The target is bacterial triosephosphate isomerase.

Target sequence: MKKIFAANWKLFKSPKETREFFGQFKELAGKATGEVVFFPSAISLEAASESLKGTSIKFGAQNCYFQAQGAFTGENSAQVVKDLGGSYVLIGHSERRAIFGEGDALVADKVAFVQGLGLTPMLCIGETLQERESAKTFRVLETQLNLGLAKADKTKPVVVAYEPVWAIGTGKVATPEQVAETHTDVFNILKALGFETAPILYGGSVKPDNAAGLIKQPHVNGFLVGGASLEAKSFSEIASV

Starting minibinder sequence: SKHRYSAARREAAKEKYLAYLRQRVARDRRAGEPIDHGSIALFLRIVLANRGFTQAEINREVRAFLASV

Structure prediction before any mutation:
């Protein structure tokens, strides 16, 4: 299975900063050992599209609404992402779940809609620290997968990103043993749902100095990287493992 | 034919998920955890509905599985 190295820029980088980043990164991209995907903010998607034209580097949106167009003030169309040459949409990121109240039913609608456009949903799952300390990790992830994929087409691509919420932006990283156990559980749930070919990415304070150890773990098919993806050299080193 | 082939794929997918649920129940028992009938029923209903089983077929399968655990 080909590895996927995904960059979630969150609420960083203007269009100008996006063009500057890709000016640096394109010189480094040949070192990547898998597919490279960037998720700029909505206002920077066009700059990314133009900067990446003629390259093998993919991009996508950090969110979308589950309609192509209409009276949805403030939302972004995945149809327009496709028209720009985008390939992916992040769905159900923990920050959207926690800050904006997105639930699994909305996630399922977005997953199905994105697949219907011929784009690949990257479904984010993850448990909170309280859920892990209460031994609920498996049940939380099982629920998020069963409900988030409830409307998904099993014949179309899906990528799953496991990001333990307690590791996002904190400098804390799951131990190799935690990663191996949890990614194996996620794989077995996906297999039972008919998504056994879906890549499973690890996210949560991935950096150049820990990436080589994390990629070795069973069912780790790449990374979803936050802060370390904002610097071209740092992300190139992560994508080269 | 096409209809028979579709039905066979649907049955295989059902049996695969039932096997997963049996392993999940076994895992819970080894850990001394109570069997969560609610989540089992919910997930089985979703999986079978997604594969085109009728409501009557789904009700029968859920009842049979829960009775077996």
């Amino acid at each position: 299975m080909k590895k996927i190295f995904a960059a979630n820029w969150k609420l960083f980088k203007s269009p100008k900063e996006t063009r500057e980043f890709f000016g640096q990164f394109k010189e480094l991209a040949g070192k990547a050992t898998g597919e490279v995907v960037f998720f700029p903010s909505a206002i920077s998607l066009e700059a990314a599209s133009e900067s990446l034209k003629g390259t093998s580097i993919k991009f996508g949106a950090q969110n979308c609404y589950f309609q192509a167009q209409g009276a949805f003030t403030g939302e972004n169309s995945a149809q327009v992402v496709k028209d720009l040459g985008g390939s992916y949409v992040l769905i159900g990121h923990s920050e959207r779940r926690a800050i904006f109240g997105e639930g699994d039913a909305l996630v399922a609608d977005k997953v199905a809609f994105v697949q219907g456009l011929g784009l690949t949903p990257m479904l984010c799952i993850g448990e909170t620290l309280q859920e892990r300390e209460s031994a609920k990790t498996f049940r939380v992830l099982e629920t998020q997968l069963n409900l988030g994929l409830a409307k998904a087409d099993k014949t179309k691509p899906v990528v799953v990103a496991y990001e333990p919420v307690w590791a996002i932006g904190t400098g804390k990283v799951a131990t190799p043993e935690q990663v191996a156990e949890t990614h194996t559980d996620v794989f077995n749930i996906l297999k039972a749902l008919g998504f056994e070919t879906a890549p499973i990415l690890y996210g949560g304070s991935v950096k150049p100095d820990n990436a080589a150890g994390l990629i070795k773990q069973p069912h780790v098919n790449g990374f979803l990287v936050g802060g370390a993806s904002l610097e071209a050299k740092s992300f190139s080193e992560i994508a080269s493992v | 034919s096409k209809h028979r082939y579709s039905a066979a794929r649907r049955e295989a997918a059902k049996e695969k998920y039932l096997a997963y649920l049996r392993q999940r129940v076994a895992r819970d028992r080894r850990a001394g955890e109570p069997i969560d009938h609610g989540s089992i029923a919910l997930f089985l209903r979703i999986v079978l509905a997604n594969r085109g089983f009728t409501q009557a077929e789904i009700n029968r399968e859920v009842r049979a599985f829960l009775a077996s655990v």

All structures and binding outcomes here are computed predictions, and none comes from an experiment.

Swapping binder Phe43 to Val is worth a look, because it severely impairs predicted binding. From helix 2, the phenyl ring rests against target Glu142, Thr143 and Asn146. Valine is probably too short to cover that surface, and the variant cannot be placed reliably on the target.

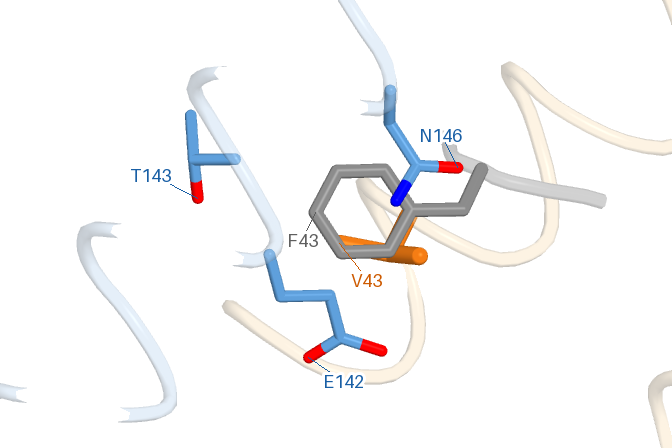
Phe43 to Val, with the old side chain gray, the new one orange, and target Glu142, Thr143 and Asn146 blue. In every panel, a dashed line is a polar contact in that particular model; the text follows the consensus of the predictions, so the two can differ.

Arg4 to Asn and Arg51 to Asp, placed together in the starting design, shift predicted binding sharply downward. Binder Arg4, in a loop, has no stable contact, while Arg51 on helix 2 lies against target Lys154 and hydrogen-bonds to the Leu193 backbone. No convincing complex emerges, and the swaps' effects cannot be separated.

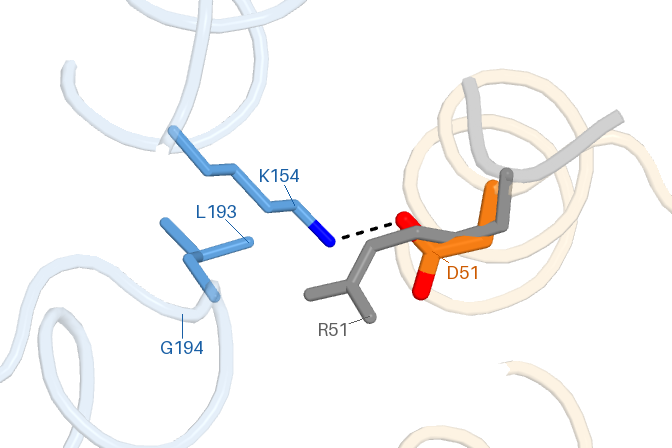
Arg51 to Asp, with target Lys154, Leu193 and Gly194.

The next variant tries Lys16 to Arg and Ile46 to Leu; modelled binding rises greatly. On helix 1, Arg16 keeps the salt bridge to target Glu196 and leans on Ala192 instead of Lys191. On helix 2, Leu46 reaches target Leu147 as well as Ala150. Binder Tyr17 also gains contact with target Leu193, and binder Asn50 bonds to the target's Ala152 backbone. Better nonpolar packing may explain the gain, though neither swap is isolated. This becomes the best design so far.

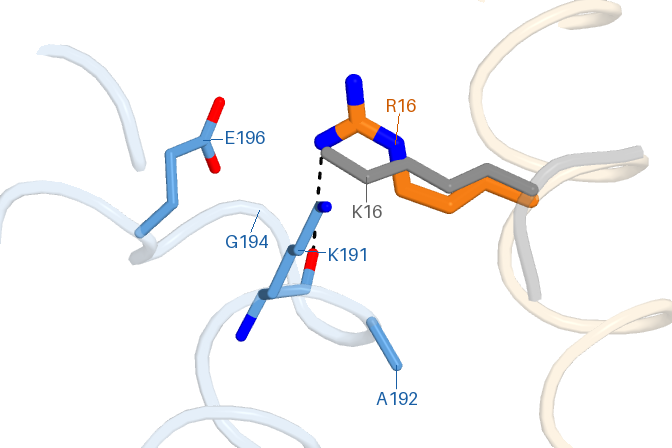
Lys16 to Arg, with target Lys191, Ala192, Gly194 and Glu196.

When Tyr5 to Thr and Val47 to Tyr are introduced into that design, predicted binding declines. The larger Tyr47 settles against target Leu193, which valine only grazes. However, binder position 5 loses its faint touch on target Lys154, and binder Arg16 leaves target Ala192. These losses may outweigh the added packing.

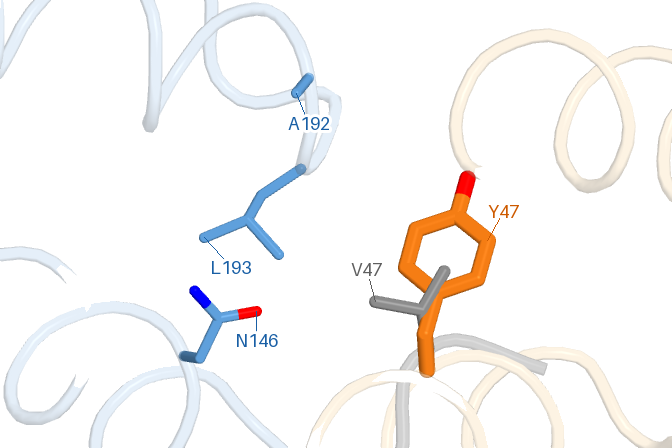
Val47 to Tyr, with target Asn146, Ala192 and Leu193.

With Arg24 to Asp and Asn50 to Val, the binder is predicted to bind far less tightly. Binder Arg24, on helix 1, pairs with target Glu142, and binder Asn50 hydrogen-bonds to the target backbone at Ala150 and Ala152. Aspartate could repel the glutamate, and valine's side chain cannot form hydrogen bonds. Either might explain why no dependable binding mode is found.

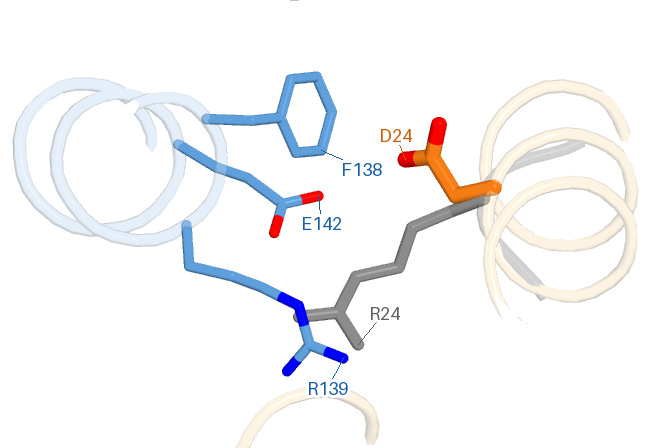
Arg24 to Asp, overlaid on the earlier design's pose, with target Phe138, Arg139 and Glu142.

A variant carrying Arg51 to Asp alone roughly matches the best design so far in computed affinity. A salt bridge replaces the like-charge pairing with target Lys154, but binder Tyr17 loses its contacts with target Asn146 and Leu193, perhaps cancelling the benefit. The swap is not kept. The result hints that Arg4 to Asn contributes to the earlier pair's loss, although the parent designs differ.

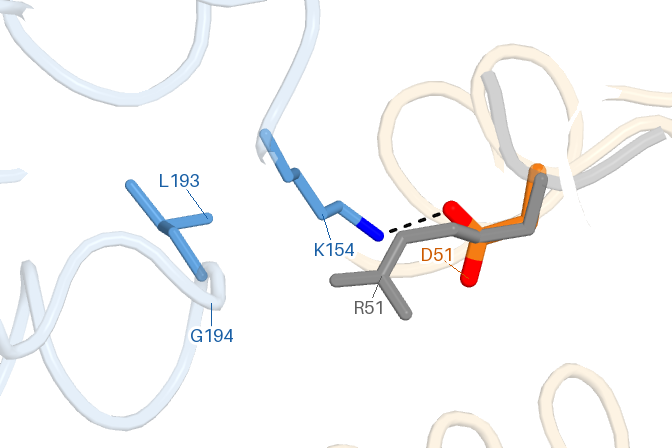
Arg51 to Asp, with target Lys154, Leu193 and Gly194.

Val47 to Asn with Asn50 to Ser merits a look, because the pair strongly impairs predicted binding. Asn47 adds a hydrogen bond to target Asn146, while binder Tyr17 loses its own bond to that residue. The shorter Ser50 gives up the backbone bonds to target Ala150 and Ala152. The new polar contact seems a poor trade for the old ones.

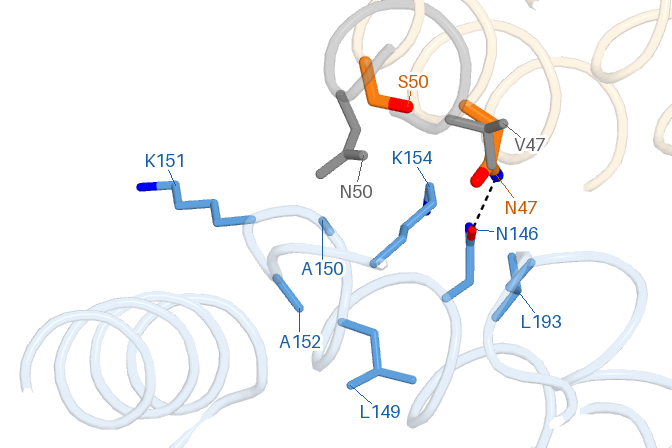
Asn50 to Ser and Val47 to Asn, with target residues including Asn146, Ala150, Ala152 and Lys154.

Phe43 to Leu and Arg51 to Tyr, placed in the best design so far, shift modelled binding very unfavorably. Leu43 still meets target Glu142 and Asn146 but misses Thr143 and Leu147, which the ring covers. Tyr51 stays against target Lys154 without arginine's bond to the Leu193 backbone. This variant alone cannot show which change matters more.

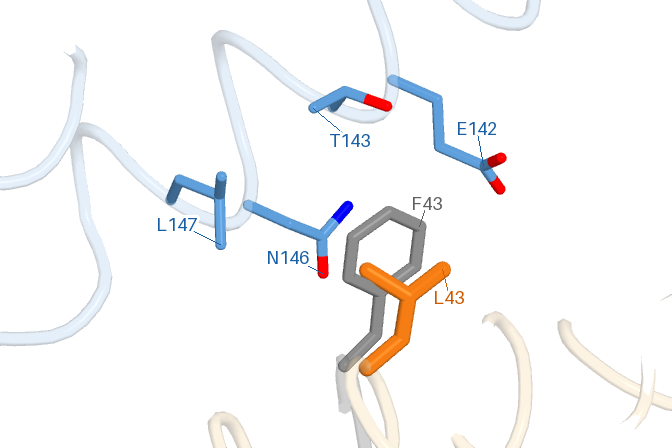
Phe43 to Leu, with target Glu142, Thr143, Asn146 and Leu147.

Another variant tries Arg16 to Lys and Phe43 to Ile; binding drops steeply in the model. No trustworthy placement on the target results. Lysine already reaches target Glu196 in the starting design, so suspicion falls mainly on losing the ring that spans target Glu142 to Leu147.

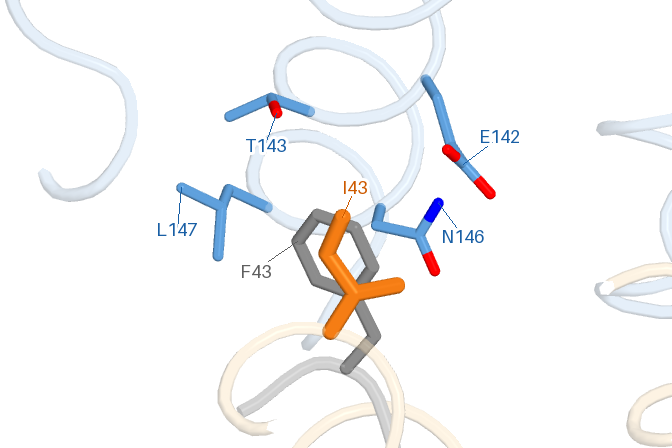
Phe43 to Ile, with target Glu142, Thr143, Asn146 and Leu147.

When Ala13 to Gly and Ser39 to Thr are introduced, predicted binding improves. The positions lie on helices 1 and 2, respectively, and neither holds a lasting target contact before or after. Elsewhere, target Arg139 gains a salt bridge with binder Glu33 and loses a bond to the backbone of binder Pro34. The contacts offer no clear explanation for the gain. Both swaps are carried forward.

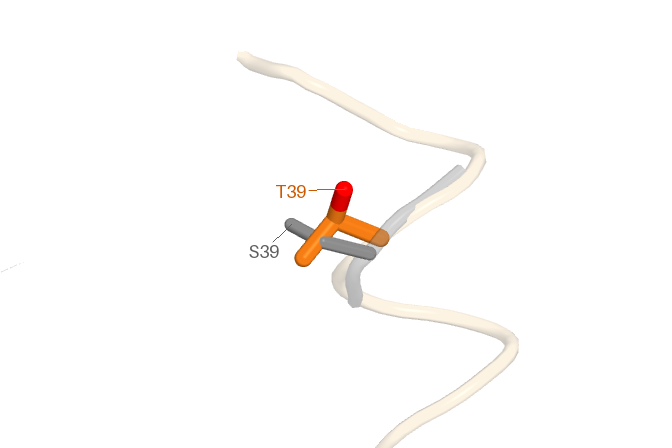
Ser39 to Thr, with no target residue near enough to draw.

With Arg16 to Glu, the binder is expected to bind less tightly. Arginine bonds to the target's Lys191 backbone, rests on Ala192 and pairs with Glu196, whereas glutamate merely brushes Lys191. The nearby target Glu196 likely makes a positive side chain the better fit.

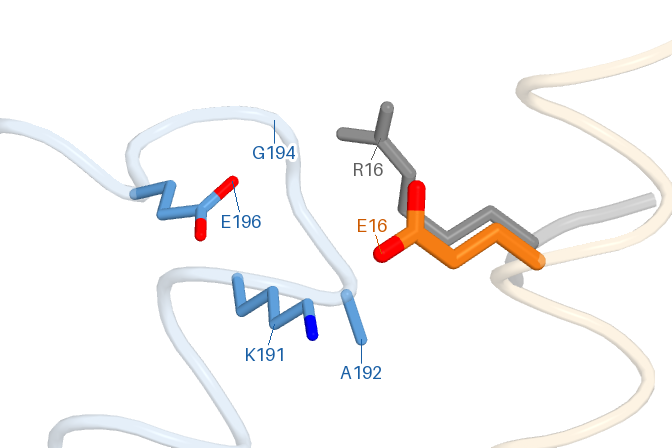
Arg16 to Glu, with target Lys191, Ala192, Gly194 and Glu196.

Tyr17 to Glu deserves a look, because it greatly impairs predicted binding. On helix 1, the tyrosine hydrogen-bonds to target Asn146 and covers Ala192 and Leu193. A charged carboxylate probably suits that nonpolar patch poorly, and the variant yields no credible bound structure.

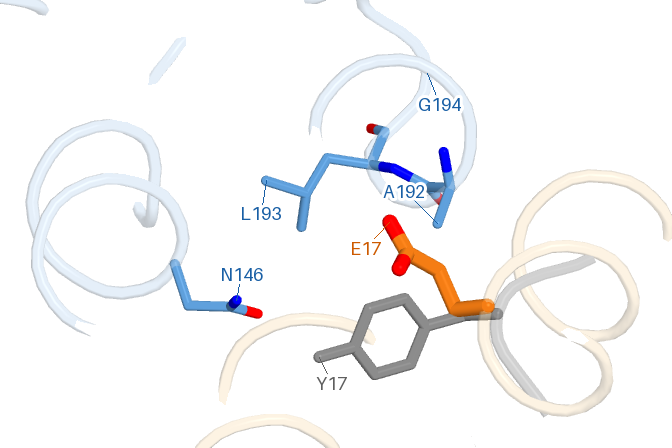
Tyr17 to Glu, overlaid on the earlier design's pose, with target Asn146, Ala192, Leu193 and Gly194.

Arg51 to Tyr, placed alone in the best design so far, shifts predicted binding very favorably. Tyrosine lies against target Lys154 without bringing a second positive charge, and binder Tyr5 gains a bond to the target's Lys154 backbone and contact with Thr155. Aspartate also removes the like charge but brings no gain, so the aromatic ring probably matters too. The swap is kept, and it points to Leu43 as the likely liability in the earlier pairing.

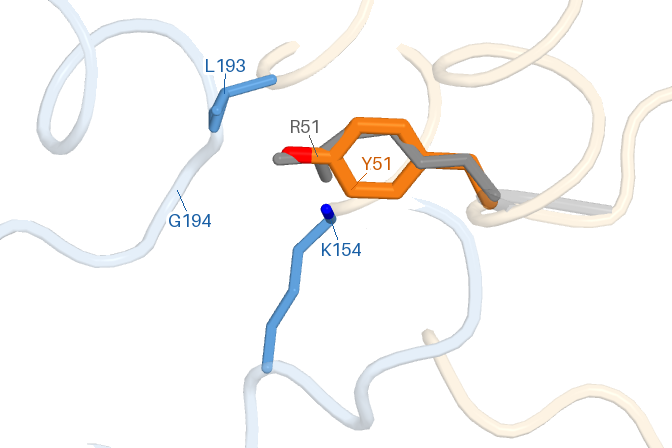
Arg51 to Tyr, with target Lys154, Leu193 and Gly194.

A variant then tries Tyr17 to Gly; modelled binding falls sharply. Glycine only skims target Ala192, giving up the bond to Asn146 and the contact with Leu193. Since glycine adds no charge, the tyrosine's own packing and hydrogen bonding appear to be important.

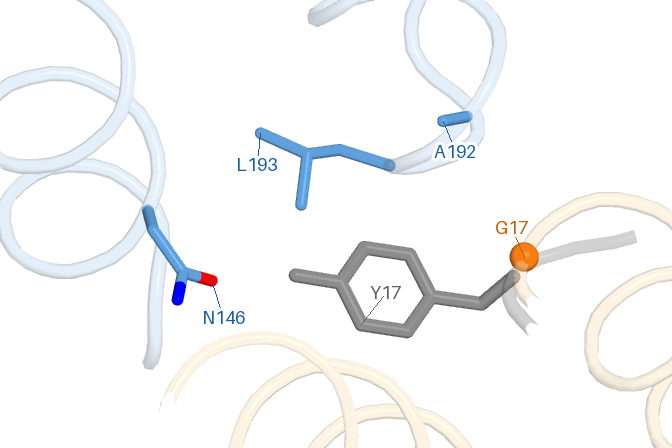
Tyr17 to Gly, with target Asn146, Ala192 and Leu193.

When Arg16 to Tyr and Arg24 to Tyr are introduced, predicted binding declines heavily. The arginines form salt bridges with target Glu196 and Glu142, respectively, which neutral rings cannot replace, and the binder's position becomes uncertain. Lost charge or added bulk at either site could be responsible.

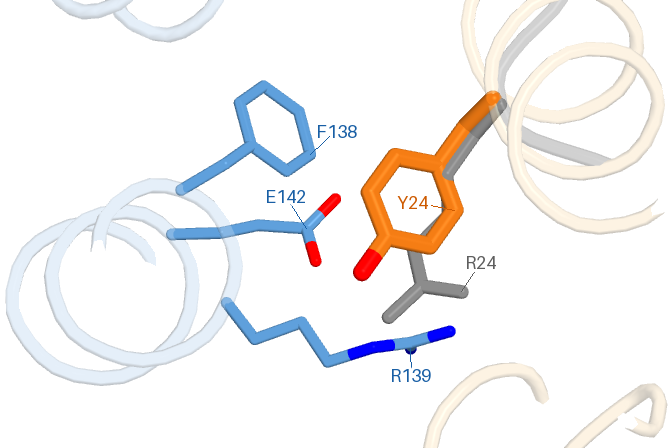
Arg24 to Tyr, overlaid on the earlier design's pose, with target Phe138, Arg139 and Glu142.

With Asp28 to Ala and Leu46 to Thr, the binder is predicted to bind about as tightly. Ala28, on helix 1, drops the salt bridge to target Arg139, while Thr46 still meets target Ala150. New packing of binder Leu42 on target Leu147, and of binder Asn50 on target Ala150, may offset the contacts lost along helix 1. Neither swap is kept.

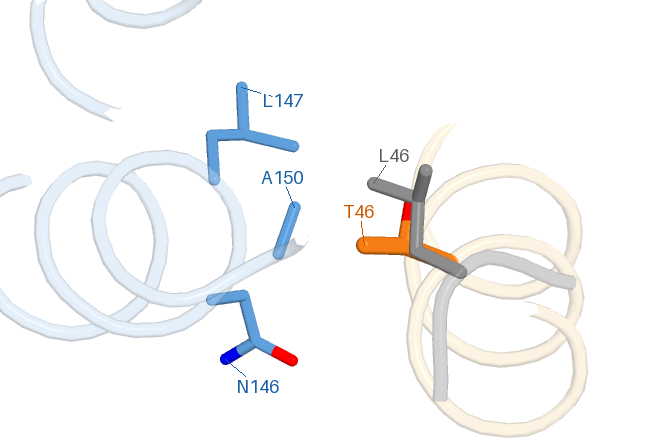
Leu46 to Thr, with target Asn146, Leu147 and Ala150.

A variant carrying Arg24 to Ile is about level with the best design so far in computed affinity. Isoleucine forfeits the salt bridge to target Glu142, but avoids the like charge near Arg139 and rests on Phe138. That bridge therefore seems replaceable, and its loss alone is unlikely to explain the variants with aspartate or tyrosine here. The swap is not carried forward.

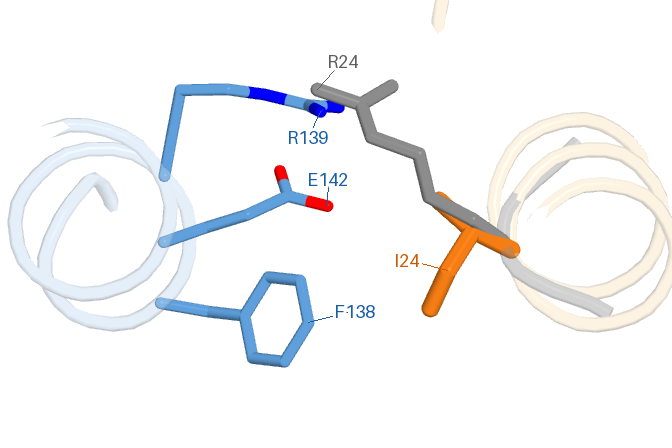
Arg24 to Ile, with target Phe138, Arg139 and Glu142.

The best design overall combines Ala13 to Gly, Lys16 to Arg, Ser39 to Thr, Ile46 to Leu and Arg51 to Tyr. It is predicted to bind far better than the start, with a confidently modelled interface.

Final sequence: SKHRYSAARREAGKERYLAYLRQRVARDRRAGEPIDHGTIALFLRLVLANYGFTQAEINREVRAFLASV

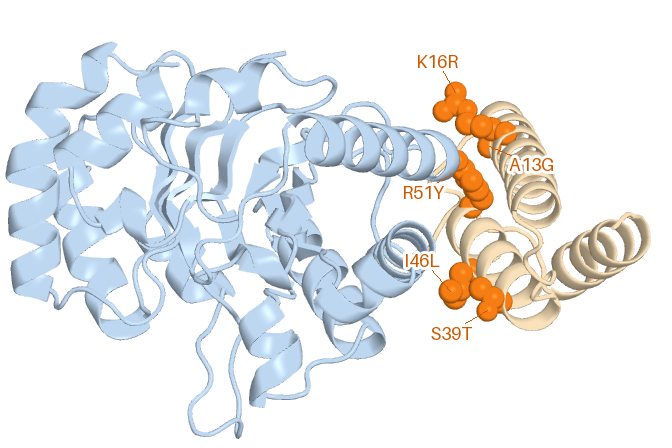
The final complex, with the target pale blue, the binder pale orange, and side chains that differ from the start as orange spheres.

Against this target, the predictions favor aromatic side chains at the main binder anchors: Tyr17 bridging target Asn146, Ala192 and Leu193, Phe43 across the target helix from Glu142 to Leu147, and Tyr51 against target Lys154. They also favor a positive residue at binder position 16, facing target Glu196. On evidence from paired swaps only, they support binder Asn50 for bonding to the target backbone, Val47 over tyrosine or asparagine, and Leu46 near target Ala150, though threonine is tolerated there.

Binder position 24 accepts arginine or isoleucine, and the salt bridge from Asp28 appears dispensable. The changes to avoid are aliphatic replacements for Phe43, loss of the Tyr17 ring and a negative charge at position 16.